# A nanobody against the tyrosine cluster of FimH

One tyrosine, set on a strand among several other tyrosines, marks this site on the fimbrial protein FimH from Pseudomonadota. Such rings offer both flat faces for packing and hydroxyls for hydrogen bonds. Every structure and binding outcome here is a computer prediction, not a measurement.

Target sequence: MRLRNILLTGLLLLVSATGHAQTCNDRMRATTPDSRFELSGDEVKDLQTGLVWQRCSVGQQWDGTTCTGSATTHTWPAALALATGNWRLPNIKELASIVETACHSPAINLAMFPNTASGSYWSSSPDVGYSYNAWYVYFYYGEDGTVSKHYDLYVRLVRGGQ

Starting nanobody: QVQLQESGGGLVQPGGSLRLSCIASGRTEIIYAIGWFRQVPGKERTFVSGIRWKTGRTYYVNSVKGRFTISRDRAKNTVYLQMNSLKPEDTAVYYCAAEDLLIGDLYWGQGTQVTVSS

A model of the two together, with the target as the first chain:
Amino acid sequence: MRLRNILLTGLLLLVSATGHAQTCNDRMRATTPDSRFELSGDEVKDLQTGLVWQRCSVGQQWDGTTCTGSATTHTWPAALALATGNWRLPNIKELASIVETACHSPAINLAMFPNTASGSYWSSSPDVGYSYNAWYVYFYYGEDGTVSKHYDLYVRLVRGGQ
Amino acid sequence: QVQLQESGGGLVQPGGSLRLSCIASGRTEIIYAIGWFRQVPGKERTFVSGIRWKTGRTYYVNSVKGRFTISRDRAKNTVYLQMNSLKPEDTAVYYCAAEDLLIGDLYWGQGTQVTVSS
């Protein structure tokens, strides 16, 4: 019984002002302002870290303007296996670096990373204290944590920074 | 998945108290937050109170601040709603809900009736 009613407004009101739209506090200095990034089609370079990110989540498609379709979820081993060419799963420090602390629902710069899901994204970092878990960022609030590697989370790929 | 079971509803006079319980089972490690919602017949469910599972941070709608207290016992996978100074306007079916940290899915309990009347 996952969704018995349309109650995004319920718990999302608990944790979000409107339930369906990103909420940002304009009295806070943005940690990921637009000026930090250089766009190139479906890629975005973070000038602060030197990393290059895919703008779309895995499973979405770049249509020339934005990310379309539904992001897909993957177990941790499957997320690691999505690496192709120079693209790879970010480590936890890299993934946390694109959190926008002035915003939630999701906690990311949506102009740079369109249609980012307000859910958890895998990092490549295992939980060294508990080998069955790996680190994620929950982009609803931009909080990190660990969960079992066999759960399905979203993925955003990165290159560089090696 | 997560399953939720509410209890503790009942009939109480104005000014009285009730304590609602919500026991979570199943994949409780994926719980991000648990909260309480209430529904009056003919109206949509509305948020009452919530608690972040790991941090214990609490949230309340203004109409219940100072009267209701949410808490959790992680060892028992249980969330409590202590409802004091109850008013007739608090009469509703109270639902427990859990938000997962995976994709933000919501899981609902069956509801428990709270009736405040003389």
């Amino acid at each position: 019984m996952r969704l018995r009613n349309i109650l995004l407004t319920g718990l999302l009101l608990l944790v979000s002002a409107t339930g369906h739209a990103q909420t940002c506090n304009d009295r806070m200095r943005a940690t990921t302002p637009d000026s930090r990034f250089e766009l190139s089609g479906d890629e975005v370079k973070d000038l602060q870290t030197g990393l290059v990110w895919q703008r779309c989540s895995v499973g979405q498609q770049w249509d020339g303007t934005t990310c379309t379709g539904s992001a897909t979820t993957h177990t941790w081993p499957a997320a690691l296996a999505l690496a192709t060419g120079n693209w790879r799963l970010p480590n936890i420090k890299e993934l946390a670096s694109i959190v926008e602390t002035a915003c939630h629902s999701p906690a990311i710069n949506l102009a740079m990373f369109p249609n980012t899901a307000s859910g958890s994204y895998w990092s490549s970092s295992p939980d060294v204290g508990y080998s069955y878990n790996a680190w994620y960022v929950y982009f609803y609030y931009g909080e990190d944590g660990t969960v079992s590697k066999h759960y399905d989370l979203y993925v955003r790929l990165v290159r560089g920074g090696q | 998945q997560v399953q939720l079971q509410e209890s503790g509803g009942g009939l109480v006079q104005p000014g009285g108290s009730l304590r609602l319980s919500c026991i979570a089972s199943g994949r409780t490690e994926i719980i991000y937050a648990i909260g309480w919602f209430r529904q009056v017949p003919g109206k949509e469910r509305t948020f009452v109170s919530g608690i972040r599972w790991k941090t214990g941070r609490t949230y309340y709608v203004n109409s219940v601040k100072g009267r209701f207290t949410i808490s959790r016992d992680r060892a028992k996978n249980t969330v409590y709603l202590q409802m004091n100074s109850l008013k007739p306007e608090d009469t509703a079916v109270y639902y427990c809900a859990a938000e997962d940290l995976l994709i933000g899915d919501l899981y609902w309990g069956q509801g428990t009736q709270v009736t405040v009347s003389s």

Numbering runs sequentially along each chain, without an antibody scheme. The central tyrosine is target Y138. Mutations are always in the nanobody, and each mutant is built on and compared with the current lead, initially the starting design.

## CDR3 and the surface around target S120

E29V/L102R/G104L is predicted to bind worse. In the lead, binder E29 hydrogen-bonds to target Y151, L102 pairs its backbone with target S120 and packs on Y151 and L153, and G104 grazes target Y138. The mutant has no reliable pose. Removing a polar partner, putting charge on a hydrophobic patch and enlarging a glycine could each cost something.

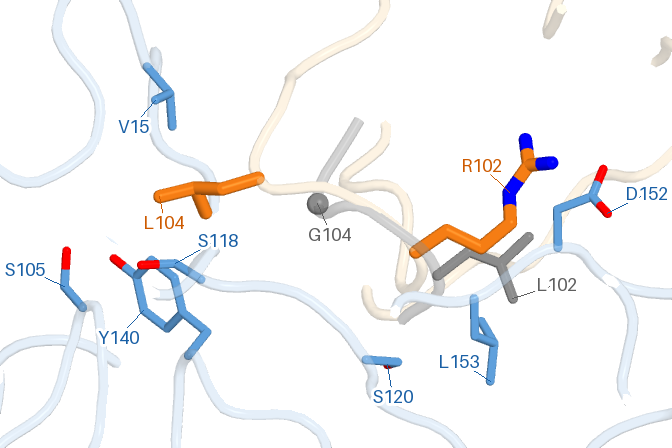
L102R and G104L near target S118, S120, Y140 and L153, with old side chains gray, new ones orange and target residues blue. Each close-up shows one of several predicted models, with close polar atoms joined by dashes; the text goes by what most predictions agree on, which may be fewer bonds.

For L101W, the predicted effect is negative. The leucine packs on target Y136 and V147 while its backbone bonds to S120. With tryptophan the model finds no convincing placement, so the larger ring may be hard to accommodate in this particular lead.

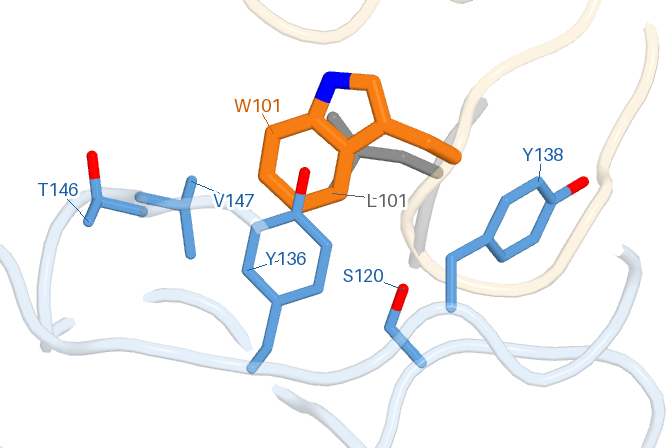
L101W beside target S120, Y136, Y138 and V147.

A97I/D105Y/Y107D is also predicted to bind worse. None of the original residues touches the target steadily, and the mutant's pose is uncertain, so contacts offer no explanation.

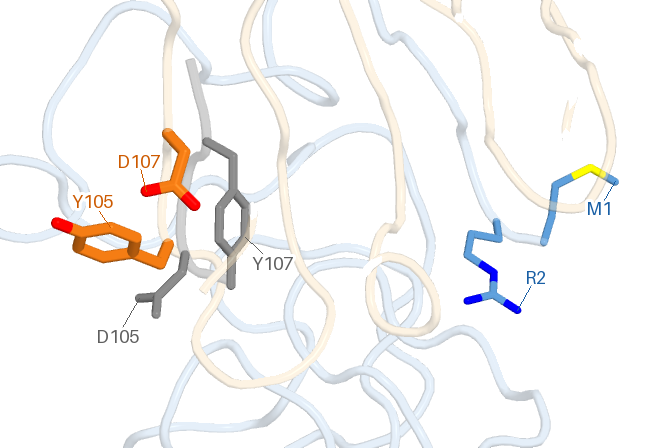
D105Y and Y107D with target M1 and R2.

G35N/L106V has a negative predicted effect. Again neither position has a steady contact to lose, and no dependable complex emerges. An indirect change in loop shape is possible.

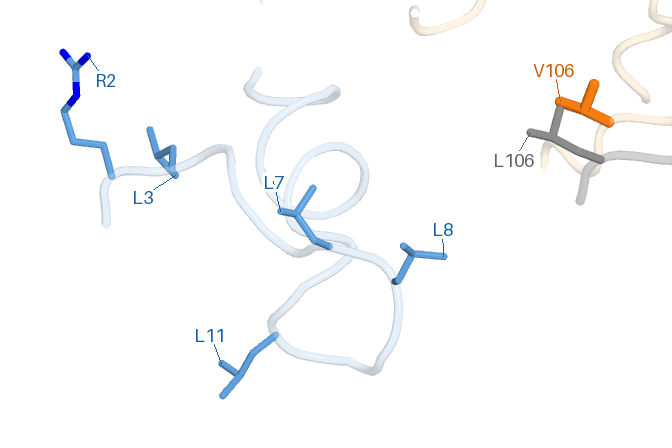
L106V with target R2, L7, L8 and L11.

## Target Y140 and the N-terminal stretch

Y59M/E99L is predicted to bind far better and becomes the current lead. Binder E99 hydrogen-bonded to target Y138; in a shifted pose, L99 packs on target Y140 instead. Position 59, in CDR2, goes from no steady contact to brushing target L11. Leucine plausibly suits an aromatic surface better than a carboxylate, which is costly to strip of water, but neither mutation is tested alone.

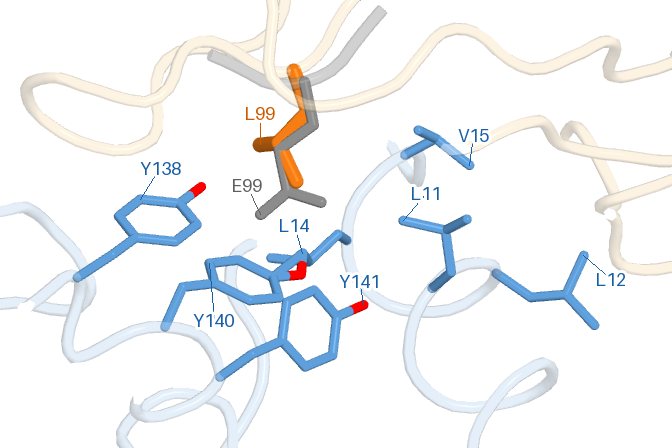
E99L among target L14, V15, Y138, Y140 and Y141.

M59Y/L99F/G104I is predicted to bind far worse. In the lead, M59 brushes target L11, L99 rests on target Y140, and G104 lies lightly against target S118, G119 and Y138. The mutant cannot be placed with confidence. Extra bulk at 99 or 104 may crowd CDR3.

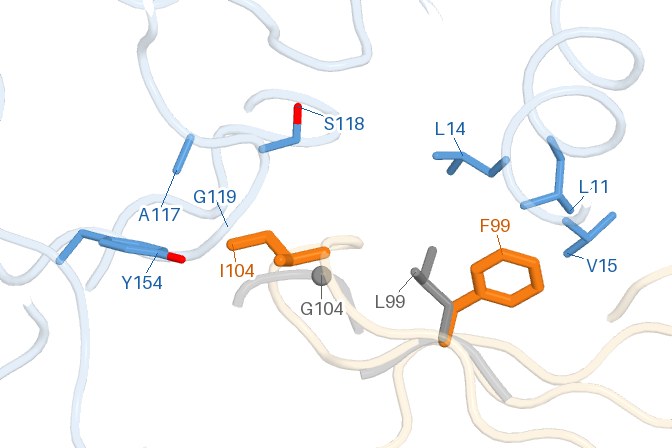
L99F and G104I, laid onto the earlier design's pose, near target A117, S118, G119 and Y154.

The predicted effect of L106W is positive, making it the current lead. The leucine only skimmed target L14 and V15, whereas tryptophan packs on target L14 and A17 and hydrogen-bonds to Y140. An indole, with its broad face and NH donor, seems suited to this mixed surface. The gain comes despite a pose shift that ends the packing of binder R27 and I30 on target Y151.

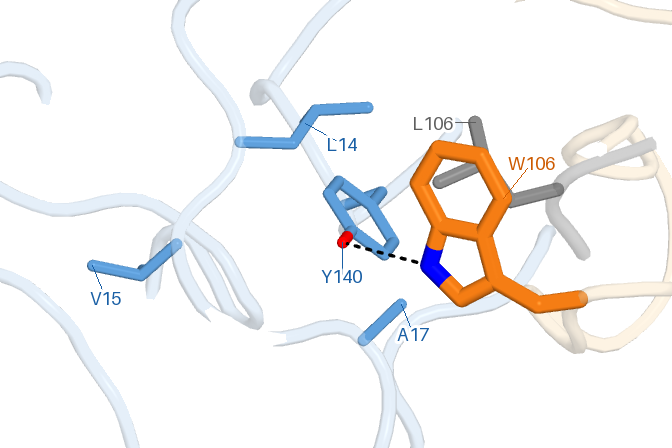
L106W with target L14, V15, A17 and Y140.

## The strand face around target Y138

L101Y is predicted to bind worse. Both residues keep the backbone bond to target S120 and pack on Y136 and Y138. The ring finds no new partner, but the contacts do not explain the decline.

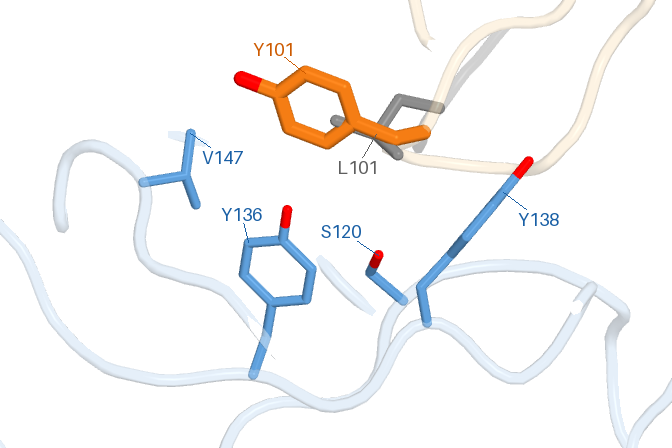
L101Y against target S120, Y136, Y138 and V147.

R52P/R57L/L101A has a strongly negative predicted effect. Binder R52 gives up its salt bridge with target E143, and the proline packs on target L13. Position 57 loses a faint touch on target L7. Alanine at 101 retains the bond to target S120 but no longer packs on Y136 and Y138. Binder R27 regains target Y151, while W106 loses its bond to target Y140. Lost charge pairing and packing probably outweigh the gains.

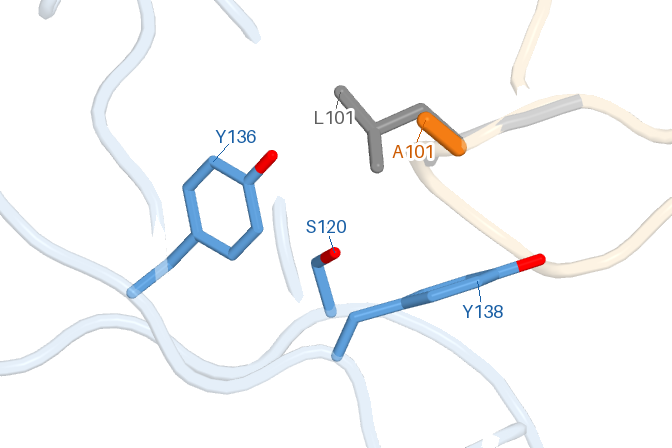
L101A with target S120, Y136 and Y138.

D100V/W106D is predicted to bind far worse. The lead's D100 bonds to target Y138 through its backbone, and W106 engages target L14, A17 and Y140. No trustworthy pose remains. Aspartate cannot replace an indole's packing, and branched valine may alter the loop's backbone, though their effects cannot be separated.

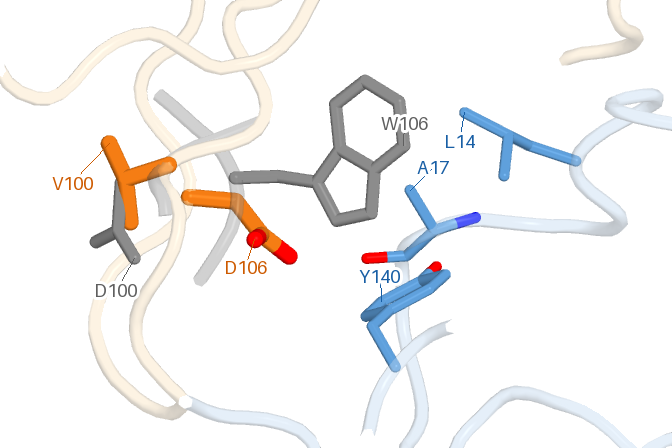
W106D and D100V, laid onto the earlier design's pose, with target L14, A17 and Y140.

E29D/M59Y/L101W is predicted to bind better and takes over as the current lead. The shorter D29 keeps the hydrogen bond to target Y151, and position 59 loses light contacts with target G10 and L13. W101 preserves the backbone bond to target S120 and packs on Y138, V147 and Y151, where leucine covered Y136 and Y138. That wider reach may help, but credit belongs to the combination. Since L101W alone had a negative predicted effect in the starting design, its value appears to depend on the surrounding sequence.

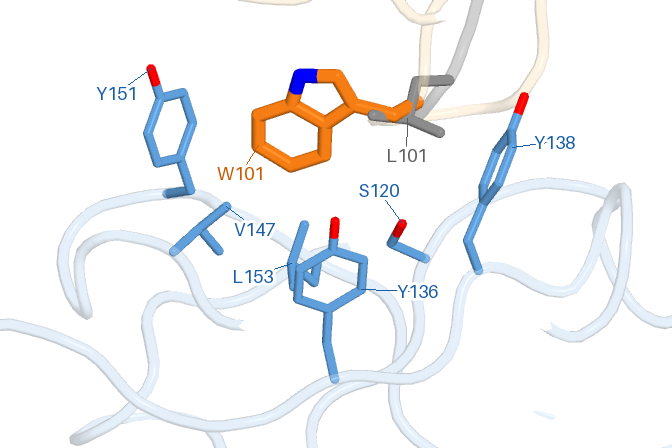
L101W among target S120, Y136, Y138, V147, Y151 and L153.

## Target Y151 and the edges of the interface

With I30K, the predicted effect is negative. This CDR1 isoleucine just reaches target Y151, and lysine makes no steady contact. So small a loss explains little; isoleucine may also support the loop.

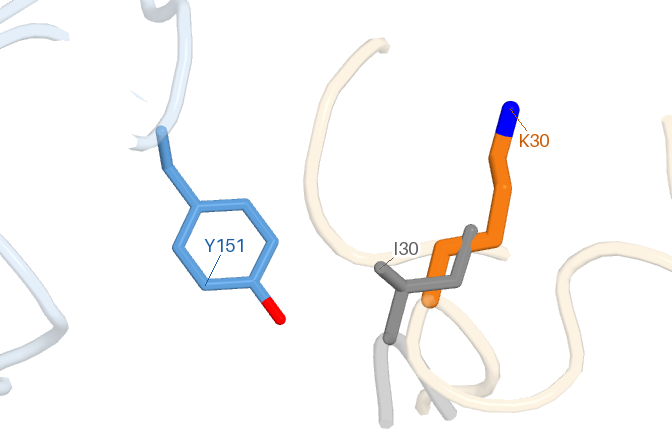
I30K near target Y151.

Y32N/W101F/L102I is predicted to bind worse. Binder Y32 packs on target Y138, Y141 and E143 and hydrogen-bonds to E143; asparagine keeps only the Y138 packing. F101 and I102 retain their predecessors' partners. As the pose shifts, binder R52 gains packing on target Y141, and I103 pairs its backbone with target G119. The tyrosine's lost contacts are the likeliest cause, although that mutation is not isolated.

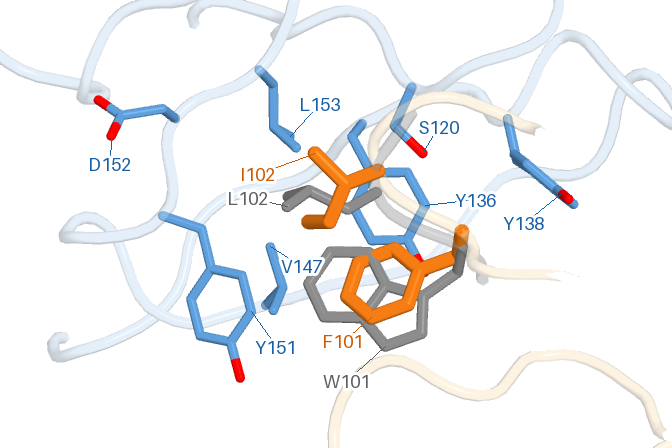
W101F and L102I with target S120, Y138, V147, Y151 and L153.

D29E/W106F is likewise predicted to bind worse. Glutamate merely brushes target Y151, where aspartate made a hydrogen bond. Phenylalanine packs on target V15 and Y140 but lacks the NH for tryptophan's bond to Y140. Either missing bond could matter, though E29 did bond to target Y151 in earlier leads.

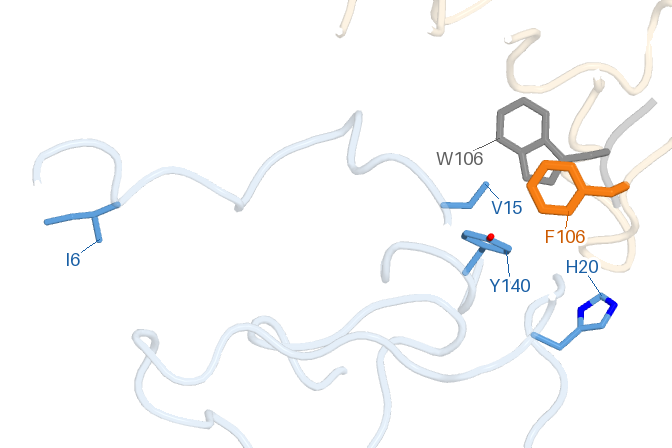
W106F near target I6, V15, H20 and Y140.

For L99D/L102N/G104L, the predicted effect is strongly negative. Polar groups replace the leucines that pack on target Y140 and on Y151 and L153, while a side chain appears where glycine skirted target S118, G119, Y138 and Y140. The model settles on no pose. Poorer packing and crowding are both plausible.

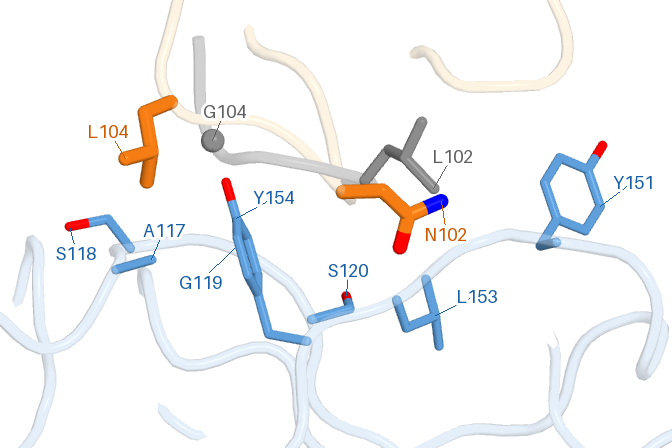
G104L and L102N, laid onto the earlier design's pose, near target S118, G119, S120, Y151 and L153.

Y59H is predicted to bind about as well as the lead, which stays. Tyrosine has no steady contact; in a shifted pose, histidine packs on target L8 and hydrogen-bonds to its backbone. A new contact need not improve a prediction.

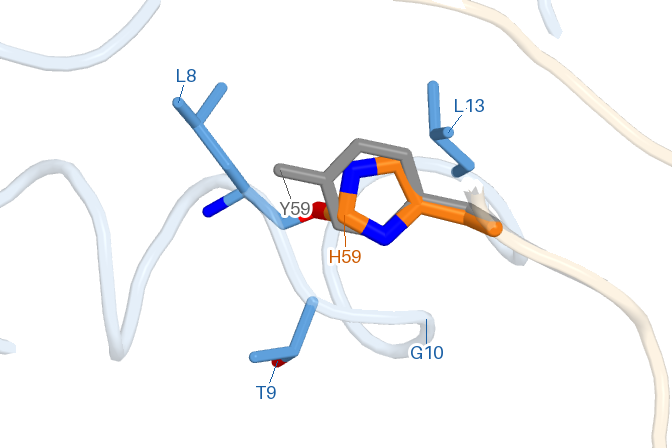
Y59H, with the old binder laid onto the new pose, near target L8, T9, G10 and L13.

## The interface as a whole

The best design carries E29D/E99L/L101W/L106W, with tyrosine restored at 59. It is predicted to bind far better than the start, with a confidently modelled interface.

Final nanobody: QVQLQESGGGLVQPGGSLRLSCIASGRTDIIYAIGWFRQVPGKERTFVSGIRWKTGRTYYVNSVKGRFTISRDRAKNTVYLQMNSLKPEDTAVYYCAALDWLIGDWYWGQGTQVTVSS

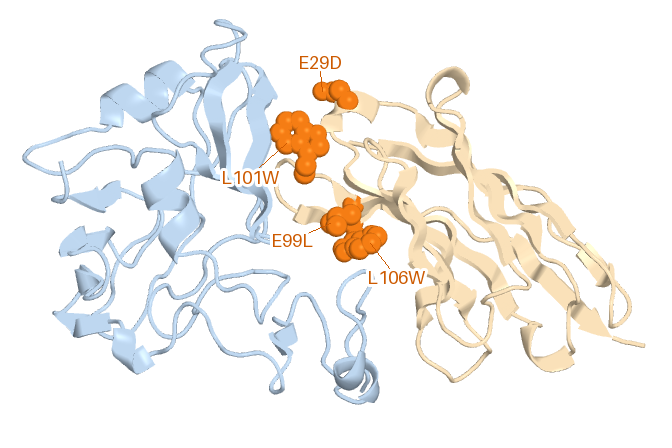
The whole final complex, with the target pale blue, the binder pale orange and side chains that differ from the start as orange spheres.

The predictions favor a largely hydrophobic CDR3 spread across the tyrosines: leucine at 99 on target Y140, tryptophan at 101 on target Y138, V147 and Y151, leucine at 102 on target Y151 and L153, and isoleucine at 103 on target Y154. Backbone bonds from binder 100 to target Y138, and from 101 and 102 to target S120, hold this loop in place. Tryptophan at 101 is favored only in the later combination.

Around that core, the predictions favor specific polar partners: binder W106 for target Y140, D29 for target Y151, and Y32 and R52 for target E143. Isoleucine is preferred to lysine at 30, while 59 tolerates variation. They disfavor mutants with polar or charged replacements for the CDR3 leucines, bulk at G104, or loss of Y32 or R52, although these warnings all come from combined mutations.